# Shaping a minibinder against an EthD domain protein

The target was an EthD domain-containing protein from Bacteroidota, and the sequence used may represent just one domain of it.

Target sequence: MNSMPKYLLMALALISLIACKTSQVSTTPSPAAGMFKVAILYPNGDDKTFDMDYYEKKHMPMVAGHLGSNLKFYEIDKGTAGRTPADKVPFVAIGYFYISDVAEYNKAIAQNRDAIIGDIKNYTNIQPVINISEIRQVVGNNTK

The starting design was an 86-residue minibinder: NSYKKKRSKKLRDDFFKKLDEAIEYAAKVDDEAKKKLEEIKEKAEKGELTKEDVDDFYDFVAELDDPNLMQFANEVLTALDLIQNQ

Modelled complex:
Amino acid sequence: MNSMPKYLLMALALISLIACKTSQVSTTPSPAAGMFKVAILYPNGDDKTFDMDYYEKKHMPMVAGHLGSNLKFYEIDKGTAGRTPADKVPFVAIGYFYISDVAEYNKAIAQNRDAIIGDIKNYTNIQPVINISEIRQVVGNNTK
Amino acid sequence: NSYKKKRSKKLRDDFFKKLDEAIEYAAKVDDEAKKKLEEIKEKAEKGELTKEDVDDFYDFVAELDDPNLMQFANEVLTALDLIQNQ
Repeated sequence: MNSMPKYLLMALALISLIACKTSQVSTTPSPAAGMFKVAILYPNGDDKTFDMDYYEKKHMPMVAGHLGSNLKFYEIDKGTAGRTPADKVPFVAIGYFYISDVAEYNKAIAQNRDAIIGDIKNYTNIQPVINISEIRQVVGNNTK
Repeated sequence: NSYKKKRSKKLRDDFFKKLDEAIEYAAKVDDEAKKKLEEIKEKAEKGELTKEDVDDFYDFVAELDDPNLMQFANEVLTALDLIQNQ
């Protein structure tokens, strides 16, 4: 019972190291079918303000930290155009969280709501509109 | 100033519209959530709604497995915080 083959253990350790190295690929985060997408939209309006630098450097990293491993990645969009040149840009900014579990997202927001919701006044006076959707398809351009 | 009063009235009207929609939804899902929202509405109509009332509802809804009620709870708390800072 005390004569476990050392070569078997070294071989298993070596195989594990090789598999780890060969399976290590550079991954770029990307949307996938079955993920959920939390859109946080900031509508434009008269006397509305939005501090994009604070949002990018303070608010969104803080929220991402609270979402933990449920968050796959996030995006921050700046509104640039509406339907017509005469119209204001409809949304000054949009934040997107890409997550796998909506219940876990809601729990994280609830548990940290003073920090997350209470921080909104530090970068905007805009009431955000929130939409949660399931990604049904992601279709790339396969033309070569 | 009438400009500030106009904005406050619109924010109040929008709040009650969303609250009525949440009550209608809760009636289909959870009787206690409906009750709590009706109590929030009554307090809000009397000018007696507090952050503690909304936090109590939020804590109750956080134990439910209903993402739509959670989204509404987030929206109400945000609206209340922004109204205080207008």

The site on the target centred on a helical stretch from A103 to K121, where nonpolar residues such as A110 and I117 lay among the charged R113, D114 and K121. Beside it were the N125 to P128 loop, a strand carrying I130, and another loop at D46 to K48. The binder approached mainly through helices 3 and 4, with a little help from helix 1.

Every structure and outcome here was computed, and none was measured. In each round, a script mutated the running best, and the variant was compared with that design.

## Helices 3 and 4 across the site

Round 1 tried Y58M/P67H, which seemed binding-neutral in the prediction. Methionine at binder position 58, on helix 3, rested against target A110 and R113 as tyrosine had. On helix 4, histidine reached target A103, where proline had only grazed V102 and N106. Binder Q71 lost its hold on target I130 while binder K18 met target Q127, so gains and losses may have cancelled. Neither mutation was kept.

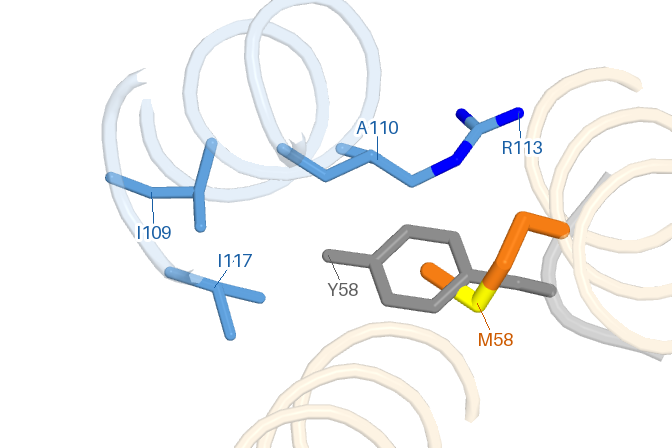
Y58M near target A110 and R113, with the old side chain in gray, the new one in orange and target residues in blue. Only one of the repeated predictions is pictured each time, with dashes for its possible hydrogen bonds; only those that persist from model to model count as bonds in the text.

Round 2 made L82M, which on this prediction would weaken binding. The leucine, late in binder helix 4, had leaned on target N125. Methionine is also nonpolar, though longer and more flexible, but the variant could not be placed reliably on the target, leaving the cause unclear.

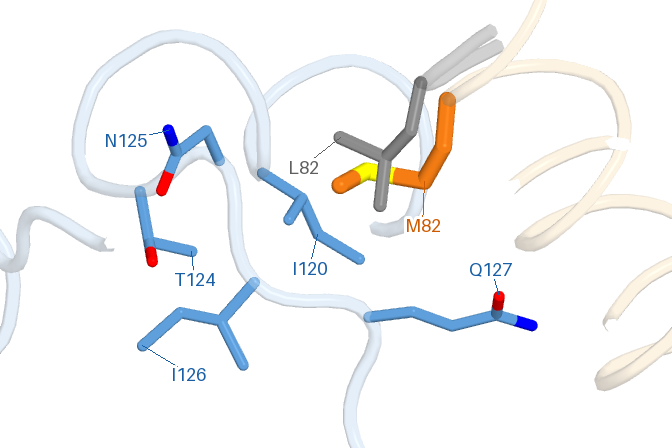
L82M beside target N125, I126 and Q127.

Following R7K/Y58E in round 3, the binder was expected to bind far more weakly. Binder R7 had only brushed target D47, whereas Y58 had covered target A110 and R113. No dependable pose emerged. Replacing an aromatic ring with a charged group looked the likelier cause, although this round could not separate the mutations.

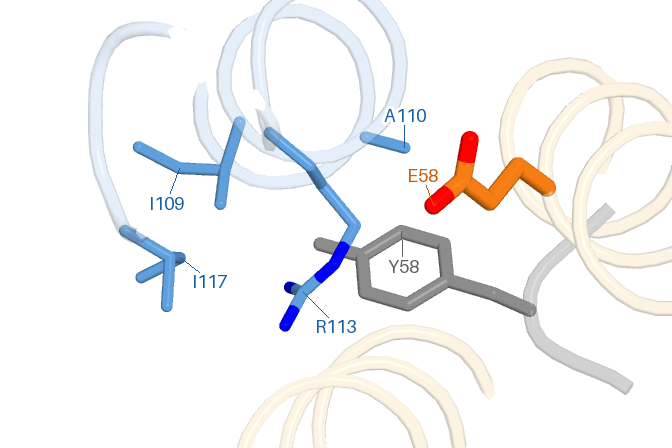
Y58E with target I109, A110, R113 and I117.

The K51N variant of round 4 showed greatly reduced predicted binding. The lysine, on binder helix 3, had formed a salt bridge with target D114. The new pose was uncertain, but short, neutral asparagine cannot supply that charge pair. It may also have left the repulsion between binder D55 and target D114 uncompensated.

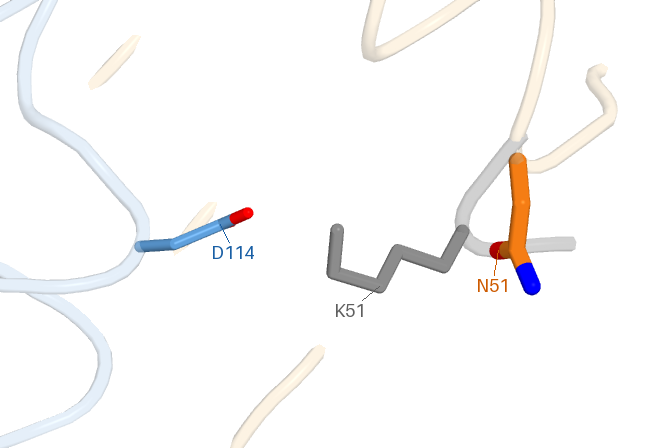
K51N opposite target D114.

Round 5 tested Y58Q, which seemed to hurt modelled binding badly. The variant had no trustworthy placement, but this time position 58 had changed alone. Since methionine had been tolerated there alongside P67H, the patch at target A110 and R113 probably preferred nonpolar cover to a polar amide.

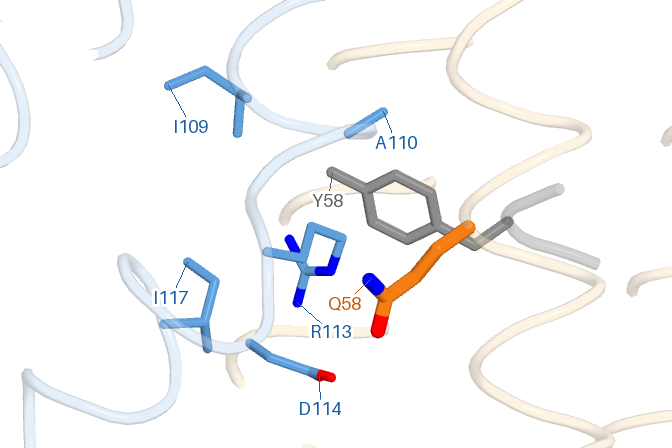
Y58Q near target A110, R113, D114 and I117.

In round 6, T78Y was predicted to make binding weaker. The threonine, on binder helix 4, had nestled against target I120 and Q127. Tyrosine may have been too bulky for that space, though there was no reliable pose to confirm it.

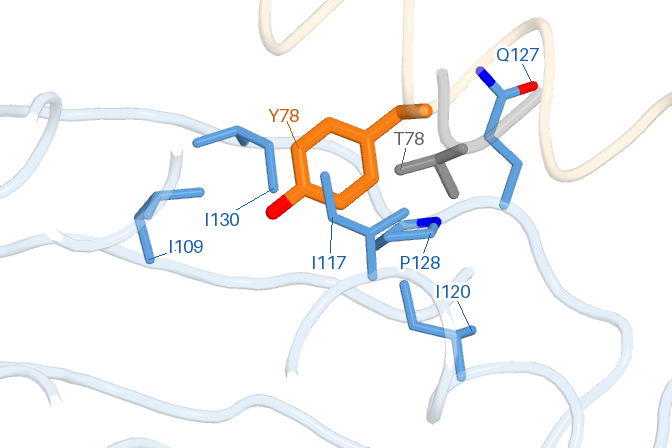
T78Y among target I120, Q127, P128 and I130.

## The edges of the interface

After M70F in round 7, the binder was expected to bind about as strongly as before. Binder M70 had lain against target N106, and phenylalanine kept that contact while extending to A110. The extra nonpolar contact brought no clear benefit, so methionine stayed.

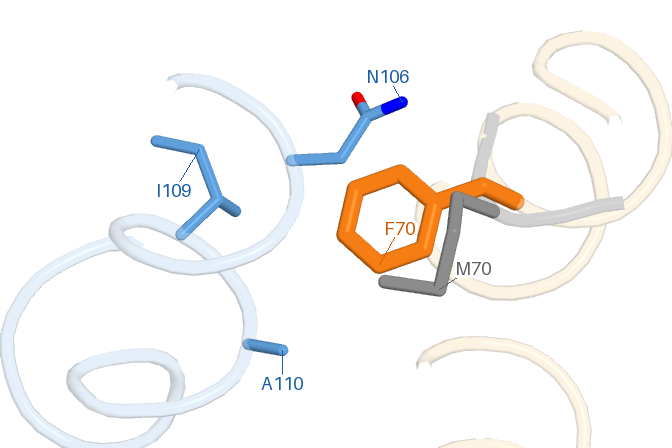
M70F beside target N106, I109 and A110.

Round 8's R7E variant showed essentially unchanged binding in the model. Arginine on binder helix 1 had scarcely reached target D47, while glutamate made a salt bridge with target K48 and a hydrogen bond to N125. Such polar contacts may only repay the cost of shedding water. The starting design remained the running best.

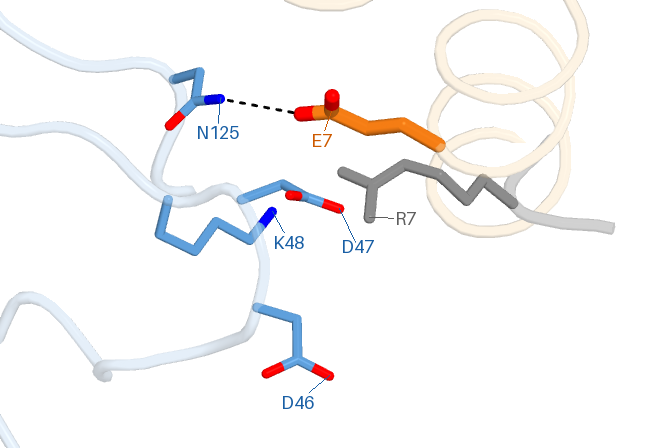
R7E with target D46, D47, K48 and N125.

## The end of helix 4

Round 9 brought D81H, which seemed to help predicted binding greatly. The binder's aspartate had formed a salt bridge with target K121, whereas histidine settled against target I117 and G118. Glycine leaves the helix surface open, and a largely neutral ring plausibly suited that spot, next to an isoleucine, better than a carboxylate did.

Elsewhere, binder N85 gained a hydrogen bond to the backbone of target K121, and binder K18 met target Q127. The losses included the salt bridge from binder D59 to target R113 and the hydrogen bond from binder Q71 to target I130. D81H was carried forward in the new running best.

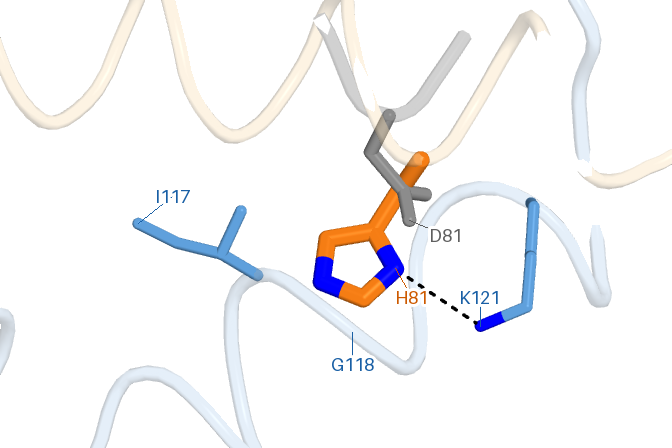
D81H alongside target I117, G118 and K121.

Round 10 added L82I, which on this prediction would make binding much weaker. In the running best, binder L82 touched target K121, N125 and Q127, but isoleucine retained only N125. The two side chains are isomers, which suggested that shape mattered: branching nearer the backbone may have limited the reach along the loop.

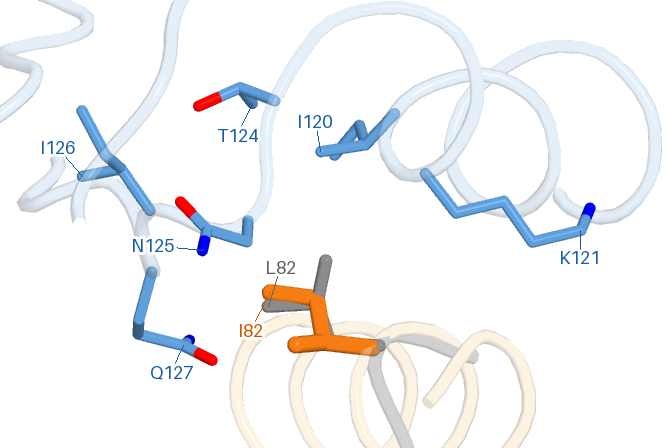
L82I near target K121, N125 and Q127.

With L82E in round 11, the binder was expected to bind far more weakly. No convincing pose replaced leucine's fit against target K121, N125 and Q127. Despite the nearby lysine, a charge was probably costly in a position that had been making nonpolar contact.

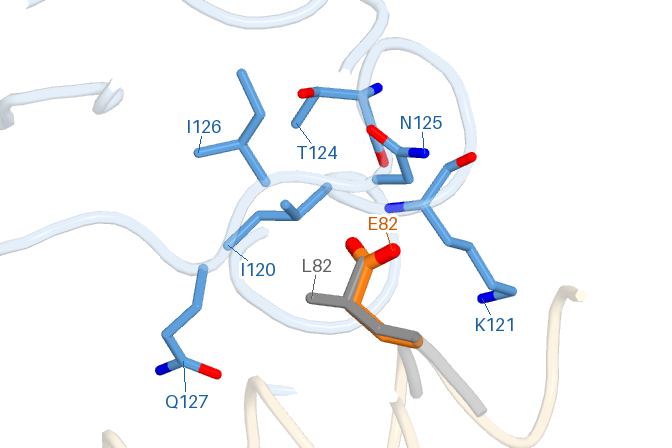
L82E laid onto the earlier design's pose, near target K121, N125 and Q127.

The N85W variant of round 12 showed reduced computed binding. Binder N85 had both touched target K121 and hydrogen-bonded to its backbone, while tryptophan found no lasting partner. Binder D59 regained its salt bridge with target R113, but this apparently did not make up for the small polar residue.

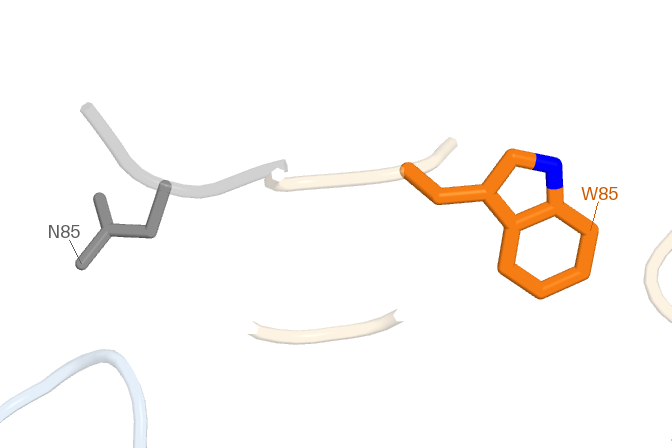
N85W with the old binder laid onto the new pose and no target residue close enough to draw.

## Along the main binding face

Round 13 paired D55E/L82I, which seemed to hurt binding severely in the model. Glutamate at binder position 55 preserved the salt bridge with target R113, while isoleucine again held only target N125. Binder K18 and N74 also lost touch with target Q127 and I117, respectively. L82I had done similar damage alone, so it could account for the result without any harm from D55E.

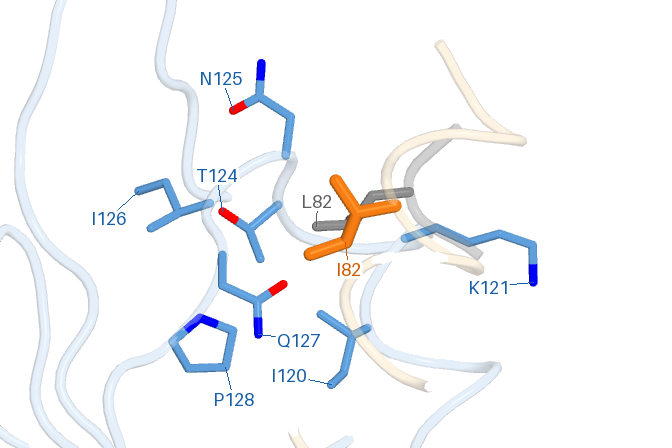
L82I with target K121 and the N125 to P128 loop.

In round 14, P67E/L82M was predicted to make binding stronger. Glutamate reached target A103, where proline had merely skimmed N106. Methionine lay along target N125, I126 and Q127, exchanging leucine's contact with K121 for one with I126. Binder D65 gained a salt bridge with target K107, and binder D14 hydrogen-bonded to target Q127, which lost its contacts with binder K18 and E75.

L82M alone had fared worse in the starting design, so the gain might have come from P67E, from methionine fitting differently beside binder H81, or from the combination. Both mutations joined D81H in the running best.

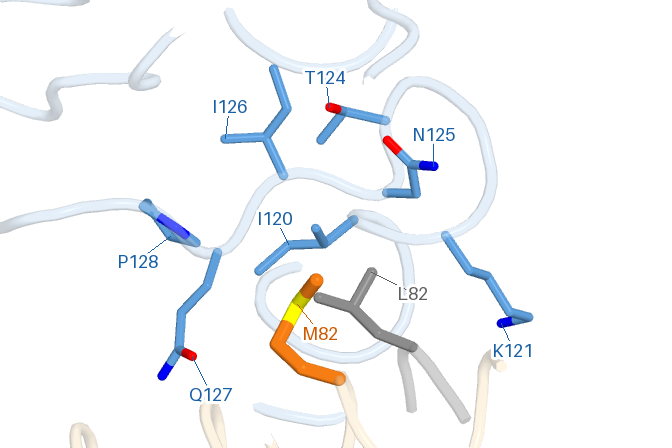
L82M near target K121, N125, I126 and Q127.

Following I83V in round 15, predicted binding was about as strong as before. Neither residue at binder position 83 made sustained contact with the target, consistent with a small trim mattering little. Binder Q71 and N74 picked up hydrogen bonds to target N106 without evident benefit, and the mutation was dropped.

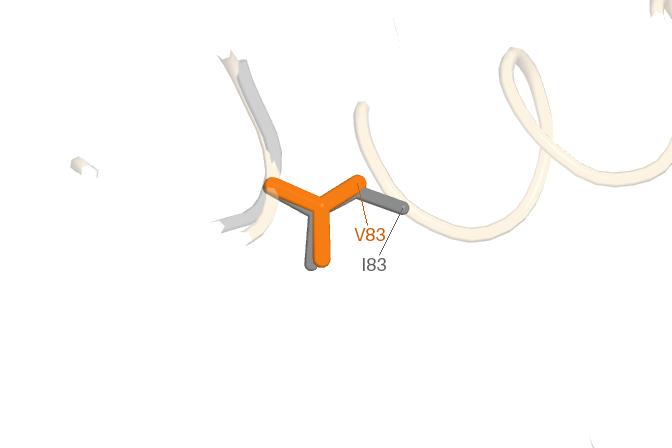
I83V, with no target residue near enough to be shown.

Round 16's M82N variant showed sharply reduced predicted binding. The binder's methionine had stretched along target N125, I126 and Q127, and with asparagine there was no settled pose. A short polar amide probably could not provide the same cover.

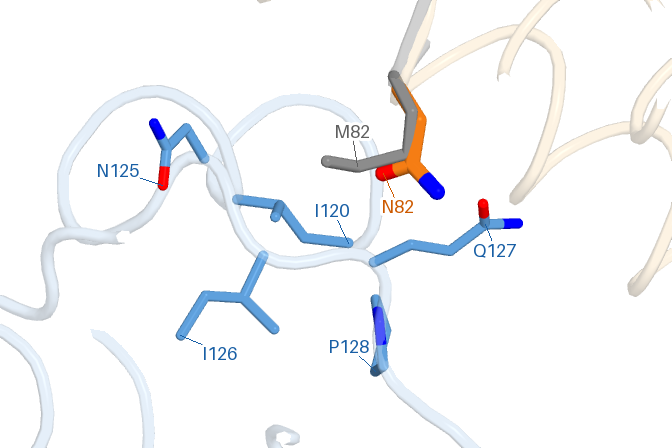
M82N laid onto the earlier design's pose, beside target N125, I126 and Q127.

Round 17 combined Y58L/M82N, which seemed to hurt computed binding heavily. It altered both the binder's contact with target A110 and R113 and its contact with the N125 loop, and the placement was again uncertain. Because M82N had been so damaging alone, little could be learned about leucine at position 58.

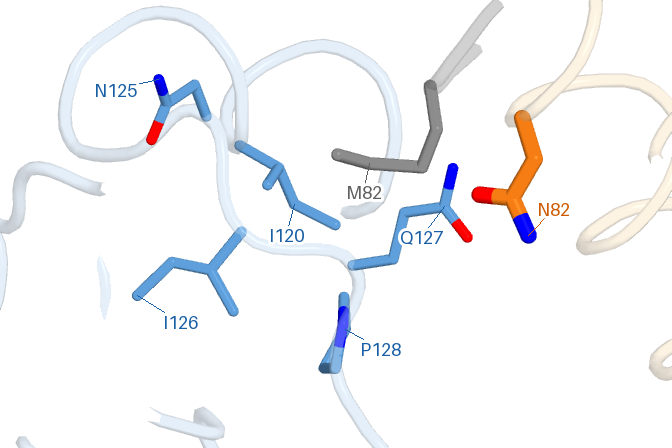
M82N with target I120 and the N125 to P128 loop.

## Helix 3 and positions away from the contact surface

Round 18 returned to K51N, which on this prediction would make binding weaker. This time a pose was available: the salt bridge with target D114 was gone, and asparagine made no stable contact in its place. Binder D14 also lost its hydrogen bond to target Q127. Binder D55 no longer sat close to target D114, so the missing attraction looked a better explanation than repulsion.

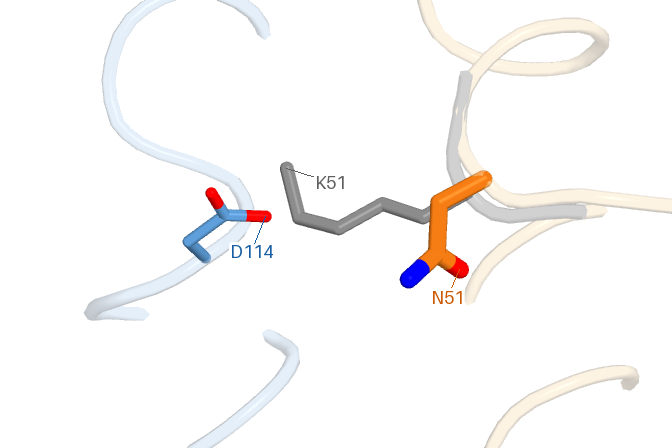
K51N next to target D114.

After D13E/F72Q in round 19, the binder was expected to bind far more weakly. Neither position engaged the target steadily before or after, yet binder D14 lost its bond to target Q127 and binder D65 its bridge to target K107. Replacing phenylalanine may have disturbed the binder's own packing, but the contacts did not establish this, and neither mutation was tested alone.

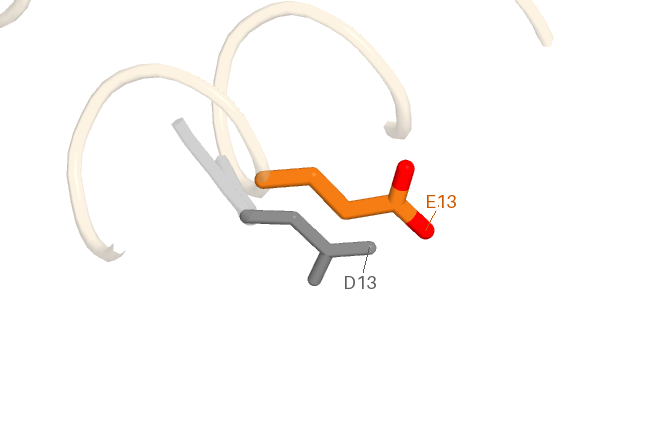
D13E, with no target residue within drawing range.

## The whole interface

The best design overall came from round 14. It carried P67E/D81H/L82M, had a confidently modelled interface, and was predicted to bind far better than the start.

Final sequence: NSYKKKRSKKLRDDFFKKLDEAIEYAAKVDDEAKKKLEEIKEKAEKGELTKEDVDDFYDFVAELDDENLMQFANEVLTALHMIQNQ

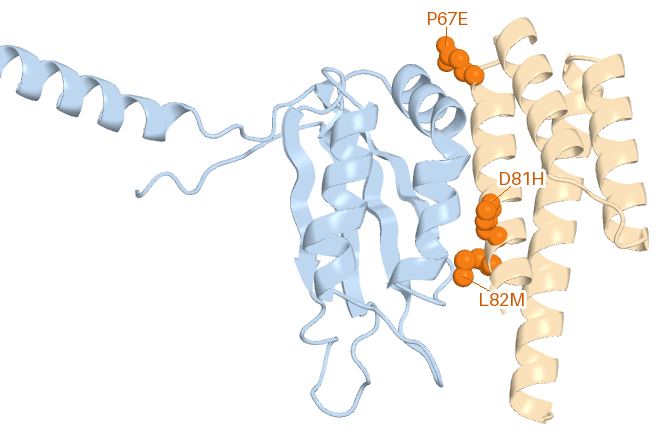
The final complex, with the target in pale blue, the binder in pale orange and the side chains of P67E, D81H and L82M as orange spheres.

The predictions favored a binder that covered the target's helical stretch and the adjoining loop with closely fitting side chains. On helix 4, the clearest preference was histidine over aspartate at binder position 81, against target I117, which binder L77 also touched. Position 82 did best with leucine or, in the company of E67 and H81, methionine along the target's N125 loop. The small residues T78 and N85 were preferred to the large aromatics tried in their places.

On binder helix 3, the predictions favored a positive charge at position 51 facing target D114, and tyrosine, or possibly methionine, at 58 over target A110 and R113. An acidic residue at 55 paired with target R113. Extra contacts from binder positions 7 and 70 made little difference.

The changes to avoid, as modelled, were removing the charge at binder position 51, putting glutamine or probably glutamate at 58, and using isoleucine, glutamate or asparagine at 82. More tentatively, the predictions also favored leaving nonpolar residues such as binder F72 intact, even where they made no lasting contact with the target.